# Designing an antibody Fv against a YCII-related protein

The target is a bacterial YCII-related domain-containing protein.

Target sequence: MYIIILTYQKDLSEVEKHLEAHRAYLDKHYASGHFIASGAQVPRVGGIILCKAGSRGEVEAIIAQDPFYQHQIATYQVIDFTPTKFSEEFGKVLS

Starting Fv, numbered sequentially along each chain: VH: EVKLQESGGGLVQPGGSLKLSCATSGFKFKYYDMYWVRQTPEKRLEWVAYIESYNGNPYYPDTVKGRFTISRDNAKNTLYLQMSRLKSEDTAMYYCARDLTNPLLAYWGQGTTVTVSS VL: DIVLTQSPSSLSASLGDTITITCHASQNIDLYLSWYQQKPGNIPKLLIYKASSLATGVPSRFSGSGSGTGFTLTISSLQPEDIATYYCQQDYGTTITFGGGTKLEIK

Predicted structure:
Amino acid sequence: MYIIILTYQKDLSEVEKHLEAHRAYLDKHYASGHFIASGAQVPRVGGIILCKAGSRGEVEAIIAQDPFYQHQIATYQVIDFTPTKFSEEFGKVLS
Amino acid sequence: EVKLQESGGGLVQPGGSLKLSCATSGFKFKYYDMYWVRQTPEKRLEWVAYIESYNGNPYYPDTVKGRFTISRDNAKNTLYLQMSRLKSEDTAMYYCARDLTNPLLAYWGQGTTVTVSS
Amino acid sequence: DIVLTQSPSSLSASLGDTITITCHASQNIDLYLSWYQQKPGNIPKLLIYKASSLATGVPSRFSGSGSGTGFTLTISSLQPEDIATYYCQQDYGTTITFGGGTKLEIK
């Protein structure tokens, strides 16, 4: 399981130009089951995506499809972790 | 071109109800948080409600919580504000607005007037 | 709720002046403060976001500064088209509040 941390590198005018394409990209990966949840950071310096994928290479390929990646709107940090304790409902997401 | 157009304002008695609409075009409505902001006759700006793009979660200040309901119809690209138990202090010009990536109100409609008087 | 107190409530200045408007937040709101301009008869227009960043198309004579609880809007080289009411707005957390406004007139 992966946590993807986005940090914005450009101002709001540049972010706005790609926002709809980025939102469509998120919809695609929610539909495929790769994305579990996503949201803005607090403070709003970027976003976070919870991602299911088979490998780090797959996560990097998924990131490469992001219009924000392609236009250098954000930088991406990937954290790989294996949940060892979780709620019953979260266990259903992992399976 | 982003366009926002409010409607449904009018004169109403205290305790009455109104439903405002905001028709939108020129952007993918479902991707944006949407806002209602009012301007009182004294020219003060007051946030009234907003609704999140994906989860549809509504947020309200204490002054209207329990009396106003924000909703959205993504199929019709339309934002709504159901107002009930209206008070004289609810008299204002009501604007709908769209954010950018933060709740920054960069796009505003022209407004619809609500007057609450006996 | 987070209260924003603007000062002054009104201001009269001459063309070419530099003026300042302040906004005080009742609690720490980090950089989450924006400034809006509303010209007579018009809708509000975003000028500044994140305390100091200019919105697209805003002249460089507008500037913002501050963090935490104290914020300032500065307008240098005042022009006739700057006649407006100016509002600060915070969006820290899930609430949004506006300052009471500052009416700017040119004498």
């Amino acid at each position: 399981m992966y946590i993807i941390i986005l940090t914005y590198q450009k101002d709001l005018s540049e972010v706005e130009k790609h926002l709809e394409a980025h939102r469509a990209y998120l919809d695609k990966h929610y539909a495929s089951g790769h994305f579990i949840a996503s949201g803005a950071q607090v403070p709003r310096v970027g976003g976070i995506i919870l991602c299911k994928a088979g490998s780090r290479g797959e996560v990097e390929a998924i990131i490469a499809q992001d219009p924000f990646y392609q236009h250098q709107i954000a930088t991406y940090q990937v954290i790989d972790f294996t949940p060892t304790k979780f709620s019953e409902e979260f266990g259903k997401v992992l399976s | 071109e982003v366009k926002l157009q409010e409607s449904g304002g009018g004169l109403v008695q205290p305790g009455g109800s109104l439903k405002l609409s905001c028709a939108t075009s020129g952007f993918k409505f479902k991707y944006y948080d949407m806002y209602w902001v009012r301007q009182t006759p004294e020219k003060r700006l007051e946030w009234v409600a907003y609704i999140e793009s994906y989860n549809g979660n509504p947020y309200y200040p204490d002054t209207v919580k329990g009396r106003f309901t924000i909703s959205r119809d993504n199929a019709k690209n339309t934002l709504y504000l159901q107002m009930s138990r209206l008070k004289s202090e609810d008299t204002a010009m009501y604007y709908c607005a769209r954010d950018l990536t933060n709740p920054l109100l960069a796009y505003w409609g022209q407004g619809t007037t609500v007057t609450v008087s006996s | 709720d987070i209260v924003l107190t603007q000062s002054p409530s009104s201001l009269s200045a001459s063309l070419g002046d530099t003026i300042t408007i302040t906004c005080h937040a009742s609690q720490n709101i980090d950089l989450y403060l924006s400034w809006y301009q509303q010209k007579p008869g018009n809708i509000p227009k975003l000028l500044i976001y994140k305390a100091s960043s200019l919105a697209t198309g805003v002249p460089s004579r507008f500037s913002g500064s501050g963090s935490g609880t104290g914020f300032t809007l500065t307008i240098s080289s005042l022009q006739p088209e700057d006649i407006a009411t100016y509002y600060c707005q915070q969006d820290y957390g899930t609430t949004i509040t506006f300052g009471g406004g500052t009416k700017l007139e040119i004498k």

Nothing here is measured; every structure and outcome is a computed prediction.

## Variant 1

Problem: Would VH Tyr54→Leu make a stronger or weaker binder?

Solution: Weaker, by prediction, so the starting design remains the incumbent, the best so far. The tyrosine, in CDR-H2, rests against target Arg23. Leucine may fit there less well, but the variant has no reliable pose to show why.

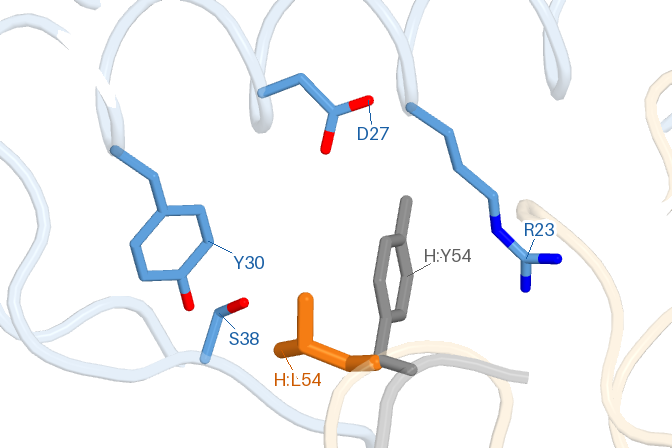
VH Tyr54→Leu is shown with the old side chain gray, the new one orange, and target Arg23, Asp27, Tyr30 and Ser38 blue. Throughout, dashed lines are the polar contacts of just the one model drawn; the discussion ignores those that don't recur across predictions.

## Variant 2

Problem: How does VH Thr101→Val/Pro103→Leu compare with the incumbent in affinity?

Solution: It is predicted to outperform the incumbent and replaces it. In CDR-H3, VH Thr101 touches target Val15 and Leu19, whereas valine touches Leu12 and Val15. Trading a hydroxyl for a methyl plausibly suits this nonpolar patch. VH Leu103 only grazes target Arg44, where proline packed, and VH Tyr31 gains target Ala24. Neither change is tested alone.

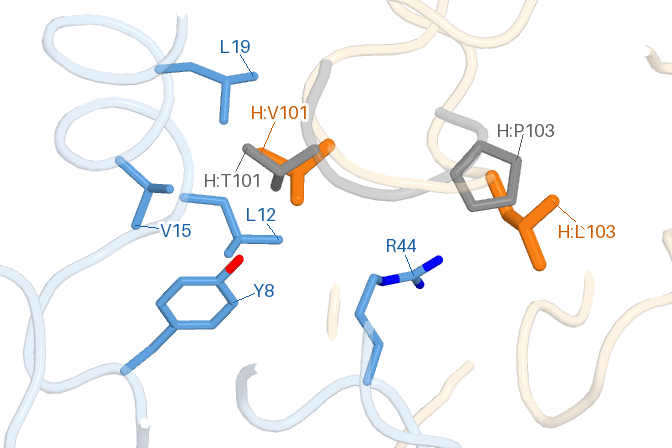
VH Thr101→Val/Pro103→Leu is shown with target Leu12, Val15, Leu19 and Arg44.

## Variant 3

Problem: Is VH Leu100→Val/VL Tyr32→Phe/VL Thr94→Asn tolerated without loss of affinity?

Solution: Yes, predicted affinity even improves, and all three carry forward. VH Val100 keeps the contacts with target Leu12 and Glu16. VL Phe32 retains target Pro43 and adds Val45, nonpolar partners for its ring. VL Asn94 hydrogen-bonds to target Arg44, where threonine had no lasting contact. VH Val101 and Leu104 also regain target Leu19 and Leu12, respectively.

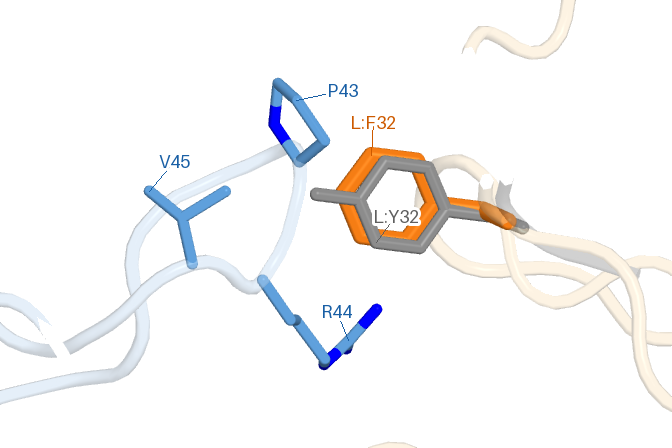
VL Tyr32→Phe is shown with target Pro43, Arg44 and Val45.

## Variant 4

Problem: Would ordering VH Lys30→Arg/VH Arg98→Gly/VL Gly93→Arg give me a better binder?

Solution: No, a far worse one is predicted, and no dependable pose emerges. VH Lys30 only brushes target Asp27, but VH Arg98 forms a salt bridge with target Glu16 that glycine cannot. VL Gly93 bonds through its backbone to target Arg44, which might repel an incoming arginine.

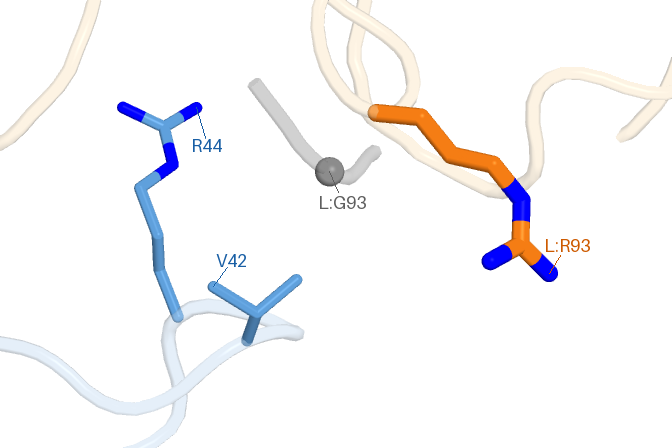
VL Gly93→Arg is shown with target Val42 and Arg44.

## Variant 5

Problem: With VH Tyr31→Asp, would you expect stronger or weaker binding?

Solution: Far weaker, in the model, with the pose uncertain. This CDR-H1 tyrosine lies against target Glu20 and Arg23, and hydrogen-bonds to Asp27 and, through its backbone, Arg23. Aspartate removes the ring and brings negative charge near two acids, probably both costly.

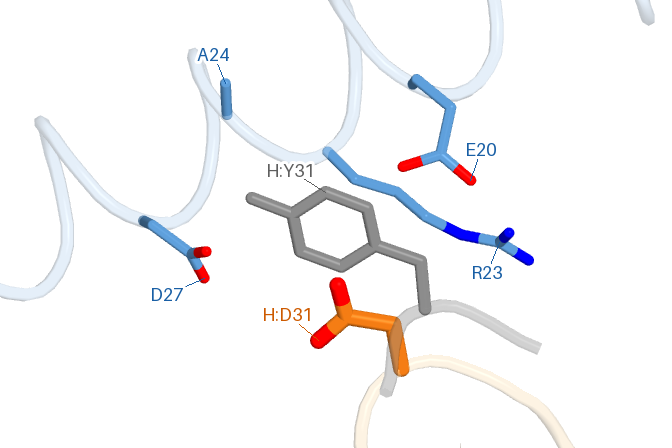
VH Tyr31→Asp is shown with target Glu20, Arg23, Ala24 and Asp27.

## Variant 6

Problem: How does VH Tyr32→Trp/Val101→Tyr/Leu104→Phe measure up to the incumbent?

Solution: Its predicted affinity falls far short. VH Trp32 preserves contacts with target Leu19 and Glu20, as VH Phe104 does with target Leu12. VH Tyr101 even adds a hydrogen bond to target Tyr8, though VL Asn94 loses its bond to target Arg44. The contacts explain little; three larger side chains may crowd the interface.

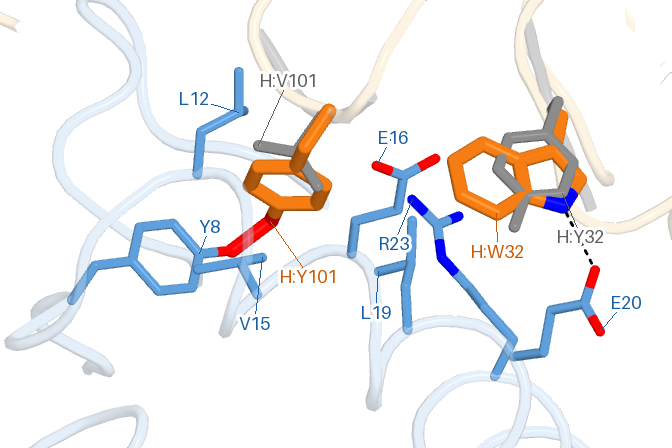
VH Tyr32→Trp/Val101→Tyr is shown with target Tyr8, Val15, Leu19 and Glu20.

## Variant 7

Problem: Does affinity survive VH Arg98→Gly/VH Leu104→Ile/VL Tyr49→Asn?

Solution: No, predicted affinity drops sharply, and the Fv cannot be placed reliably. Glycine again removes the salt bridge to target Glu16. VH Leu104 and the framework residue VL Tyr49 both cover target Leu12, the tyrosine also bonding to its backbone. Asparagine may be too short for that job.

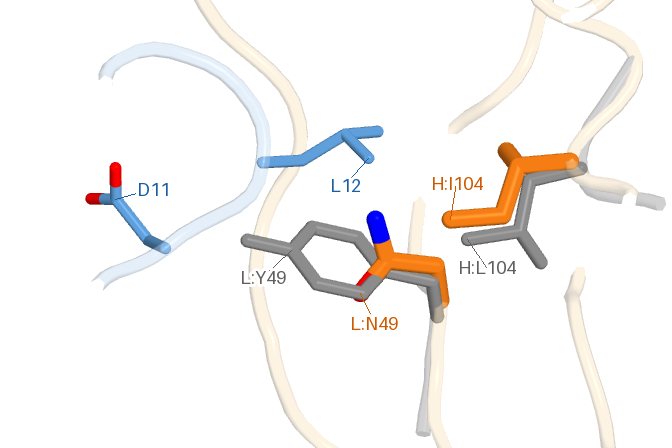
VL Tyr49→Asn/VH Leu104→Ile is laid onto the incumbent's pose beside target Asp11 and Leu12.

## Variant 8

Problem: Would VH Lys28→Thr/Asn102→Leu/Leu105→Phe/Ala106→Ser give me a better binder than I have now?

Solution: Yes, by prediction, and all four are kept. VH Thr28 adds a side-chain hydrogen bond to target Glu20. VH Leu102 trades asparagine's bond to the target Arg44 backbone for nonpolar contact with Leu12. VH positions 105 and 106 make no lasting target contact before or after.

Elsewhere, target Arg44 gains a salt bridge from VH Asp33 and a backbone bond from VH Val101, while losing VL Asn94. VH Val101 also reaches target Tyr8, and VH Leu104 leaves target Leu12. The benefit may lie in this wider rearrangement.

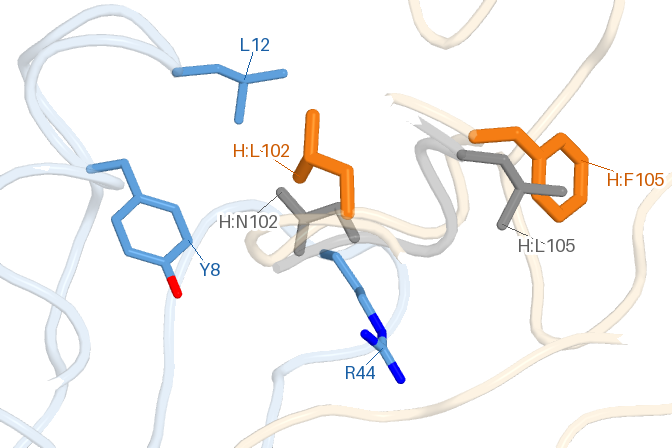
VH Asn102→Leu/Leu105→Phe is shown with target Tyr8, Leu12 and Arg44.

## Variant 9

Problem: Would VH Tyr50→Phe/VH Val100→Ala/VH Tyr107→Phe/VL Tyr49→Arg strengthen or weaken binding?

Solution: It greatly weakens predicted binding and leaves no trustworthy pose. VH Tyr50 only skims target Arg44, so the other changes are likelier causes. Alanine offers less surface to target Leu12, Val15 and Glu16. VH Phe107 lacks the hydroxyl for bonding to target Glu16, and VL Arg49 replaces the ring on target Leu12 with a flexible, charged chain.

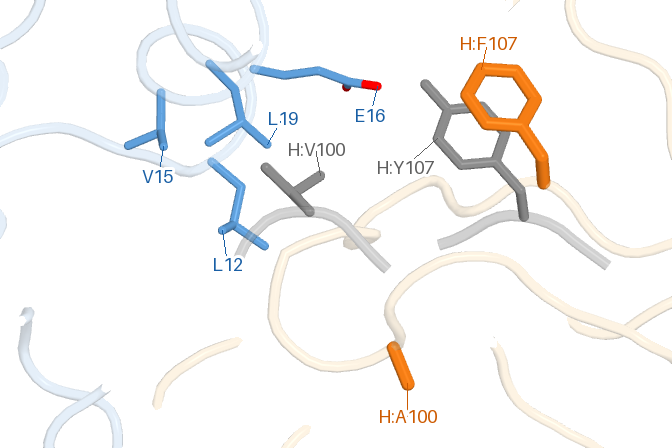
VH Val100→Ala/Tyr107→Phe is laid onto the incumbent's pose beside target Leu12, Val15 and Glu16.

## Variant 10

Problem: Where does VH Ser53→Asp/VL Asp91→Gly/VL Gly93→Asn stand against the incumbent?

Solution: Ahead in predicted affinity, so it takes over. VH Ser53 hardly reaches target Arg23, but aspartate forms a salt bridge with it, a plausible though unisolated contributor. VL position 91 still has no steady contact, and VL position 93 still grazes target Val42. VL Phe32 gains target Arg44, while VL Tyr49 loses target Asp11.

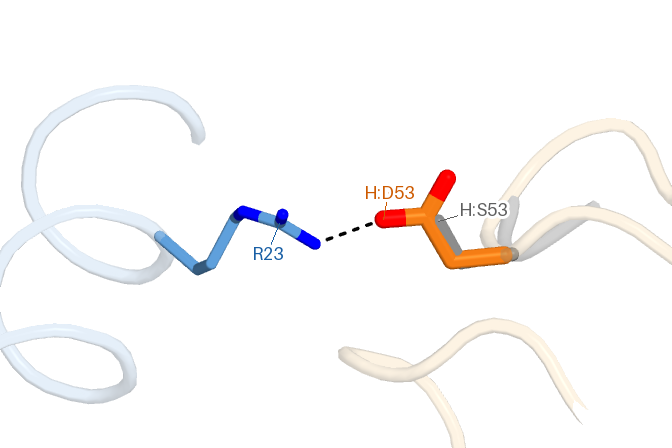
VH Ser53→Asp is shown with target Arg23.

## Variant 11

Problem: Can VH Asp99→Glu/VL Tyr49→Lys/VL Tyr92→Trp be made without losing affinity?

Solution: No, the computed loss is large. VH Glu99 gains a salt bridge to target Arg44, VL Lys49 gains one to target Asp11, and VL Trp92 stays on target Pro43. However, VL Tyr49's bond to the target Leu12 backbone disappears, as do VH Asp33's bridge and VH Tyr54's bonds to target Arg23 and Asp27. The new charge pairs apparently fail to compensate.

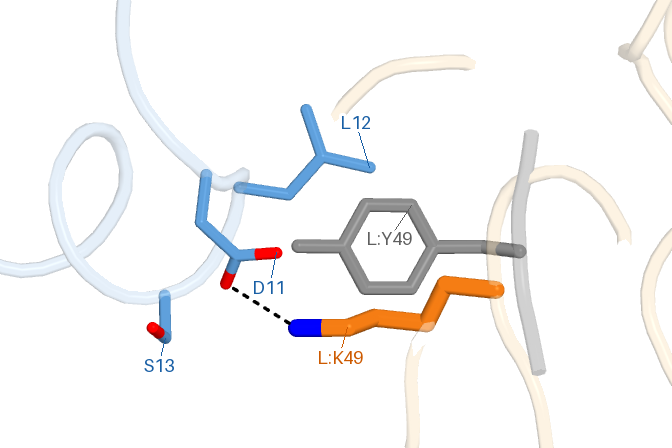
VL Tyr49→Lys is shown with target Asp11, Leu12 and Ser13.

## Variant 12

Problem: Would I get a better binder by ordering VH Thr28→Tyr/VH Asp33→Trp/VL Phe32→Trp?

Solution: No, a much worse one is expected. VH Tyr28 keeps only the backbone bond to target Glu20. VH Trp33 lies against target Ala40 and Arg44 but forfeits the salt bridge. VL Trp32 touches the same residues as phenylalanine. Lost polar pairing or added bulk could be responsible.

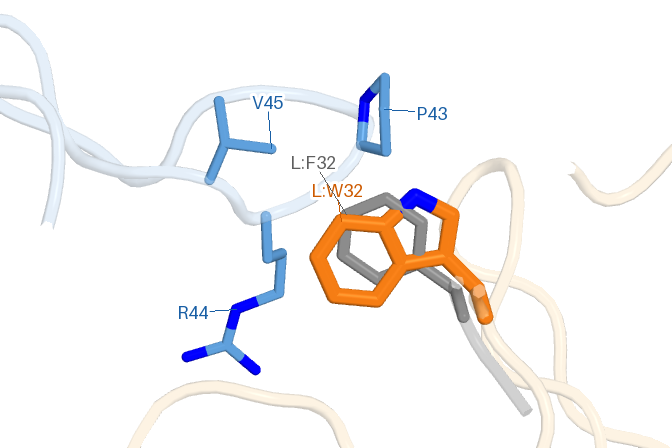
VL Phe32→Trp is shown with target Pro43, Arg44 and Val45.

## Variant 13

Problem: Would you call VH Tyr32→His/Asp33→Glu/Tyr54→Asp a stronger or weaker binder?

Solution: Neither; predicted binding is comparable, and the incumbent stays. VH His32 loses packing but keeps the hydrogen bond to target Glu20, and VH Glu33 preserves the bridge to target Arg44. VH Asp54 gives up tyrosine's hydrogen bonds and sits near the like-charged target Asp27. The contacts do not explain why this costs so little.

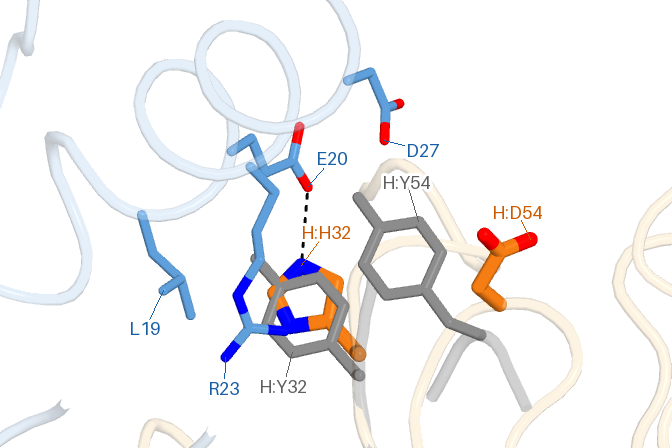
VH Tyr32→His/Tyr54→Asp is shown with target Leu19, Glu20, Arg23 and Asp27.

## Variant 14

Problem: How does the affinity of VH Asp99→Gly compare with the incumbent's?

Solution: It is predicted to be higher, and the change is kept. The aspartate scarcely meets target Arg44, and glycine has no steady contact. VH Leu104 regains target Leu12 and VL Asn93 settles on target Val42, although VH Tyr54 loses its bond to the target Arg23 backbone. The effect seems indirect, perhaps letting CDR-H3 sit more comfortably.

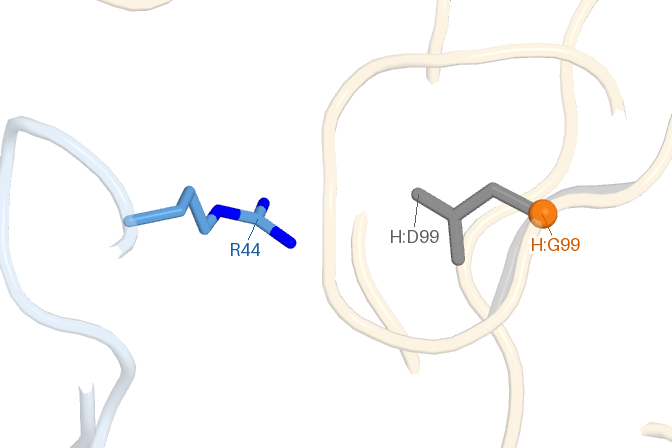
VH Asp99→Gly is shown with target Arg44.

## Variant 15

Problem: Is VH Tyr50→Arg/VH Tyr107→Trp/VL Phe32→Gly/VL Asn94→Gly tolerated?

Solution: No, modelled affinity falls steeply and the pose is unresolved. The glycines remove side chains that cover the target loop from Val42 to Val45. VH Arg50 may repel target Arg44, and VH Trp107 may not reproduce tyrosine's bond to target Glu16.

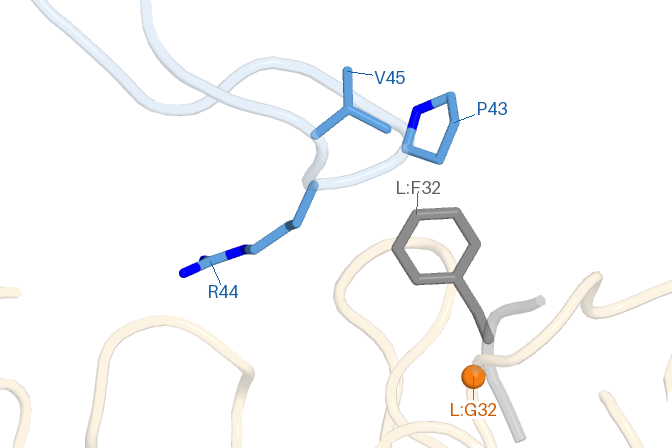
VL Phe32→Gly is shown with target Pro43, Arg44 and Val45.

## Variant 16

Problem: Would ordering VH Lys30→Leu/VH Leu102→Asn/VH Leu103→Met/VL Tyr49→Phe improve my binder?

Solution: No, it is predicted to be far worse, with no convincing pose. VH Lys30 is marginal to the interface, but both replaced leucines lean on target Arg44, and VH Leu102 also covers target Leu12. Polar asparagine may weaken that packing, while VL Phe49 has no hydroxyl for the target Leu12 backbone.

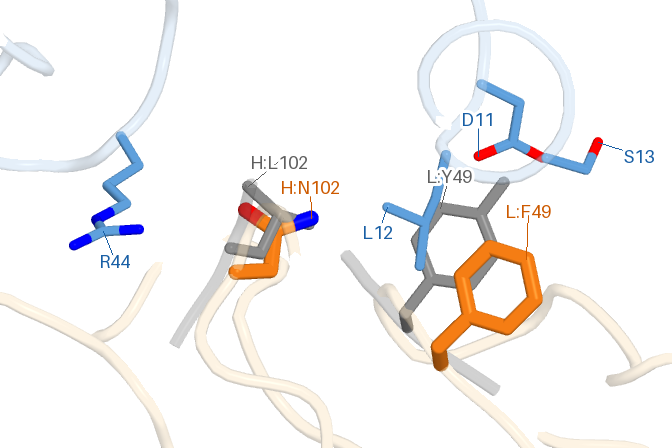
VL Tyr49→Phe/VH Leu102→Asn is shown with target Asp11, Leu12, Ser13 and Arg44.

## Variant 17

Problem: If VL Asn94→Val were made, would binding be stronger or weaker?

Solution: Neither; the prediction is about the same, so asparagine stays. Both side chains rest on target Val42, suggesting that this CDR-L3 position needs no polar group in the current pose.

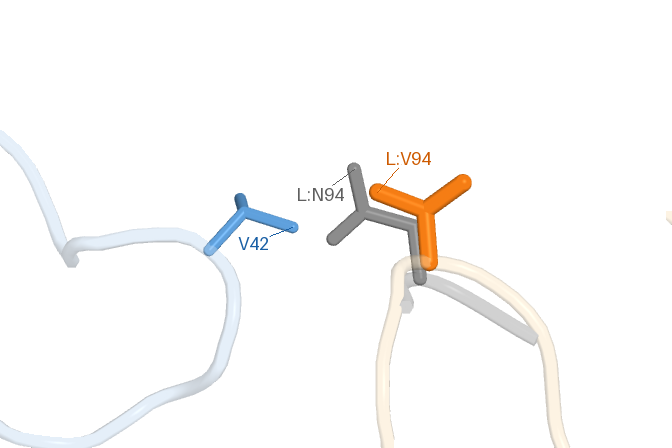
VL Asn94→Val is shown with target Val42.

## Variant 18

Problem: How does VH Asp33→Met/VH Tyr107→Phe/VL Tyr49→Phe fare against the incumbent?

Solution: It falls far below in predicted affinity. VH Met33 touches target Arg44 without a salt bridge. VH Phe107 loses the hydrogen bond and most contact with target Glu16, and VL Phe49 covers target Leu12 without bonding to its backbone. VH Val101 also loses target Leu19, while VH Tyr54 gains packing on target Asp27. Nonpolar contact seems a poor substitute for these polar links taken together.

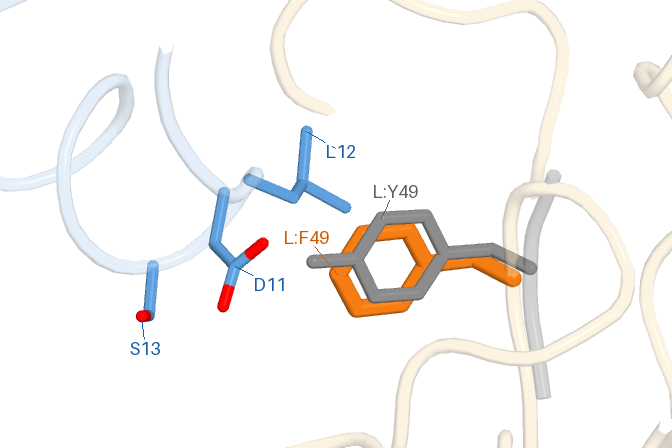
VL Tyr49→Phe is shown with target Asp11, Leu12 and Ser13.

## What this target wants

The best design is variant 14, which accumulates the changes of variants 2, 3, 8, 10 and 14. It has a confidently modelled interface and is predicted to bind far better than the start.

Final sequence: VH: EVKLQESGGGLVQPGGSLKLSCATSGFTFKYYDMYWVRQTPEKRLEWVAYIEDYNGNPYYPDTVKGRFTISRDNAKNTLYLQMSRLKSEDTAMYYCARGVVLLLFSYWGQGTTVTVSS VL: DIVLTQSPSSLSASLGDTITITCHASQNIDLFLSWYQQKPGNIPKLLIYKASSLATGVPSRFSGSGSGTGFTLTISSLQPEDIATYYCQQGYNNTITFGGGTKLEIK

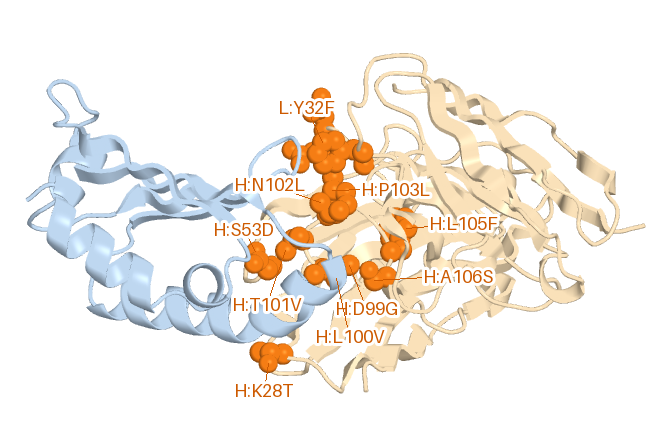
The final complex shows the target pale blue, the binder pale orange, and side chains that differ from the start as orange spheres.

The predictions favor medium-sized nonpolar side chains at VH 100 to 104, against target Tyr8, Leu12, Val15, Leu19 and Arg44. Around them they favor complementary charges: VH Arg98 for target Glu16, VH Asp53 for target Arg23, and an acid at VH 33 for target Arg44.

They also favor tyrosines that both pack and hydrogen-bond: VH Tyr31, bonding to target Asp27, VH Tyr107 to target Glu16, and VL Tyr49 to the target Leu12 backbone. Hydrogen-bond donors at VH 28 and 32 serve target Glu20, rings at VL 32 and 92 cover target Pro43, and glycine suits VH 99.

They disfavor aspartate at VH 31 and leucine at VH 54, each tested alone. Less certainly, because the changes come in groups, they argue against breaking the salt bridges, enlarging several interface residues at once, or replacing the tyrosines at VH 107 and VL 49.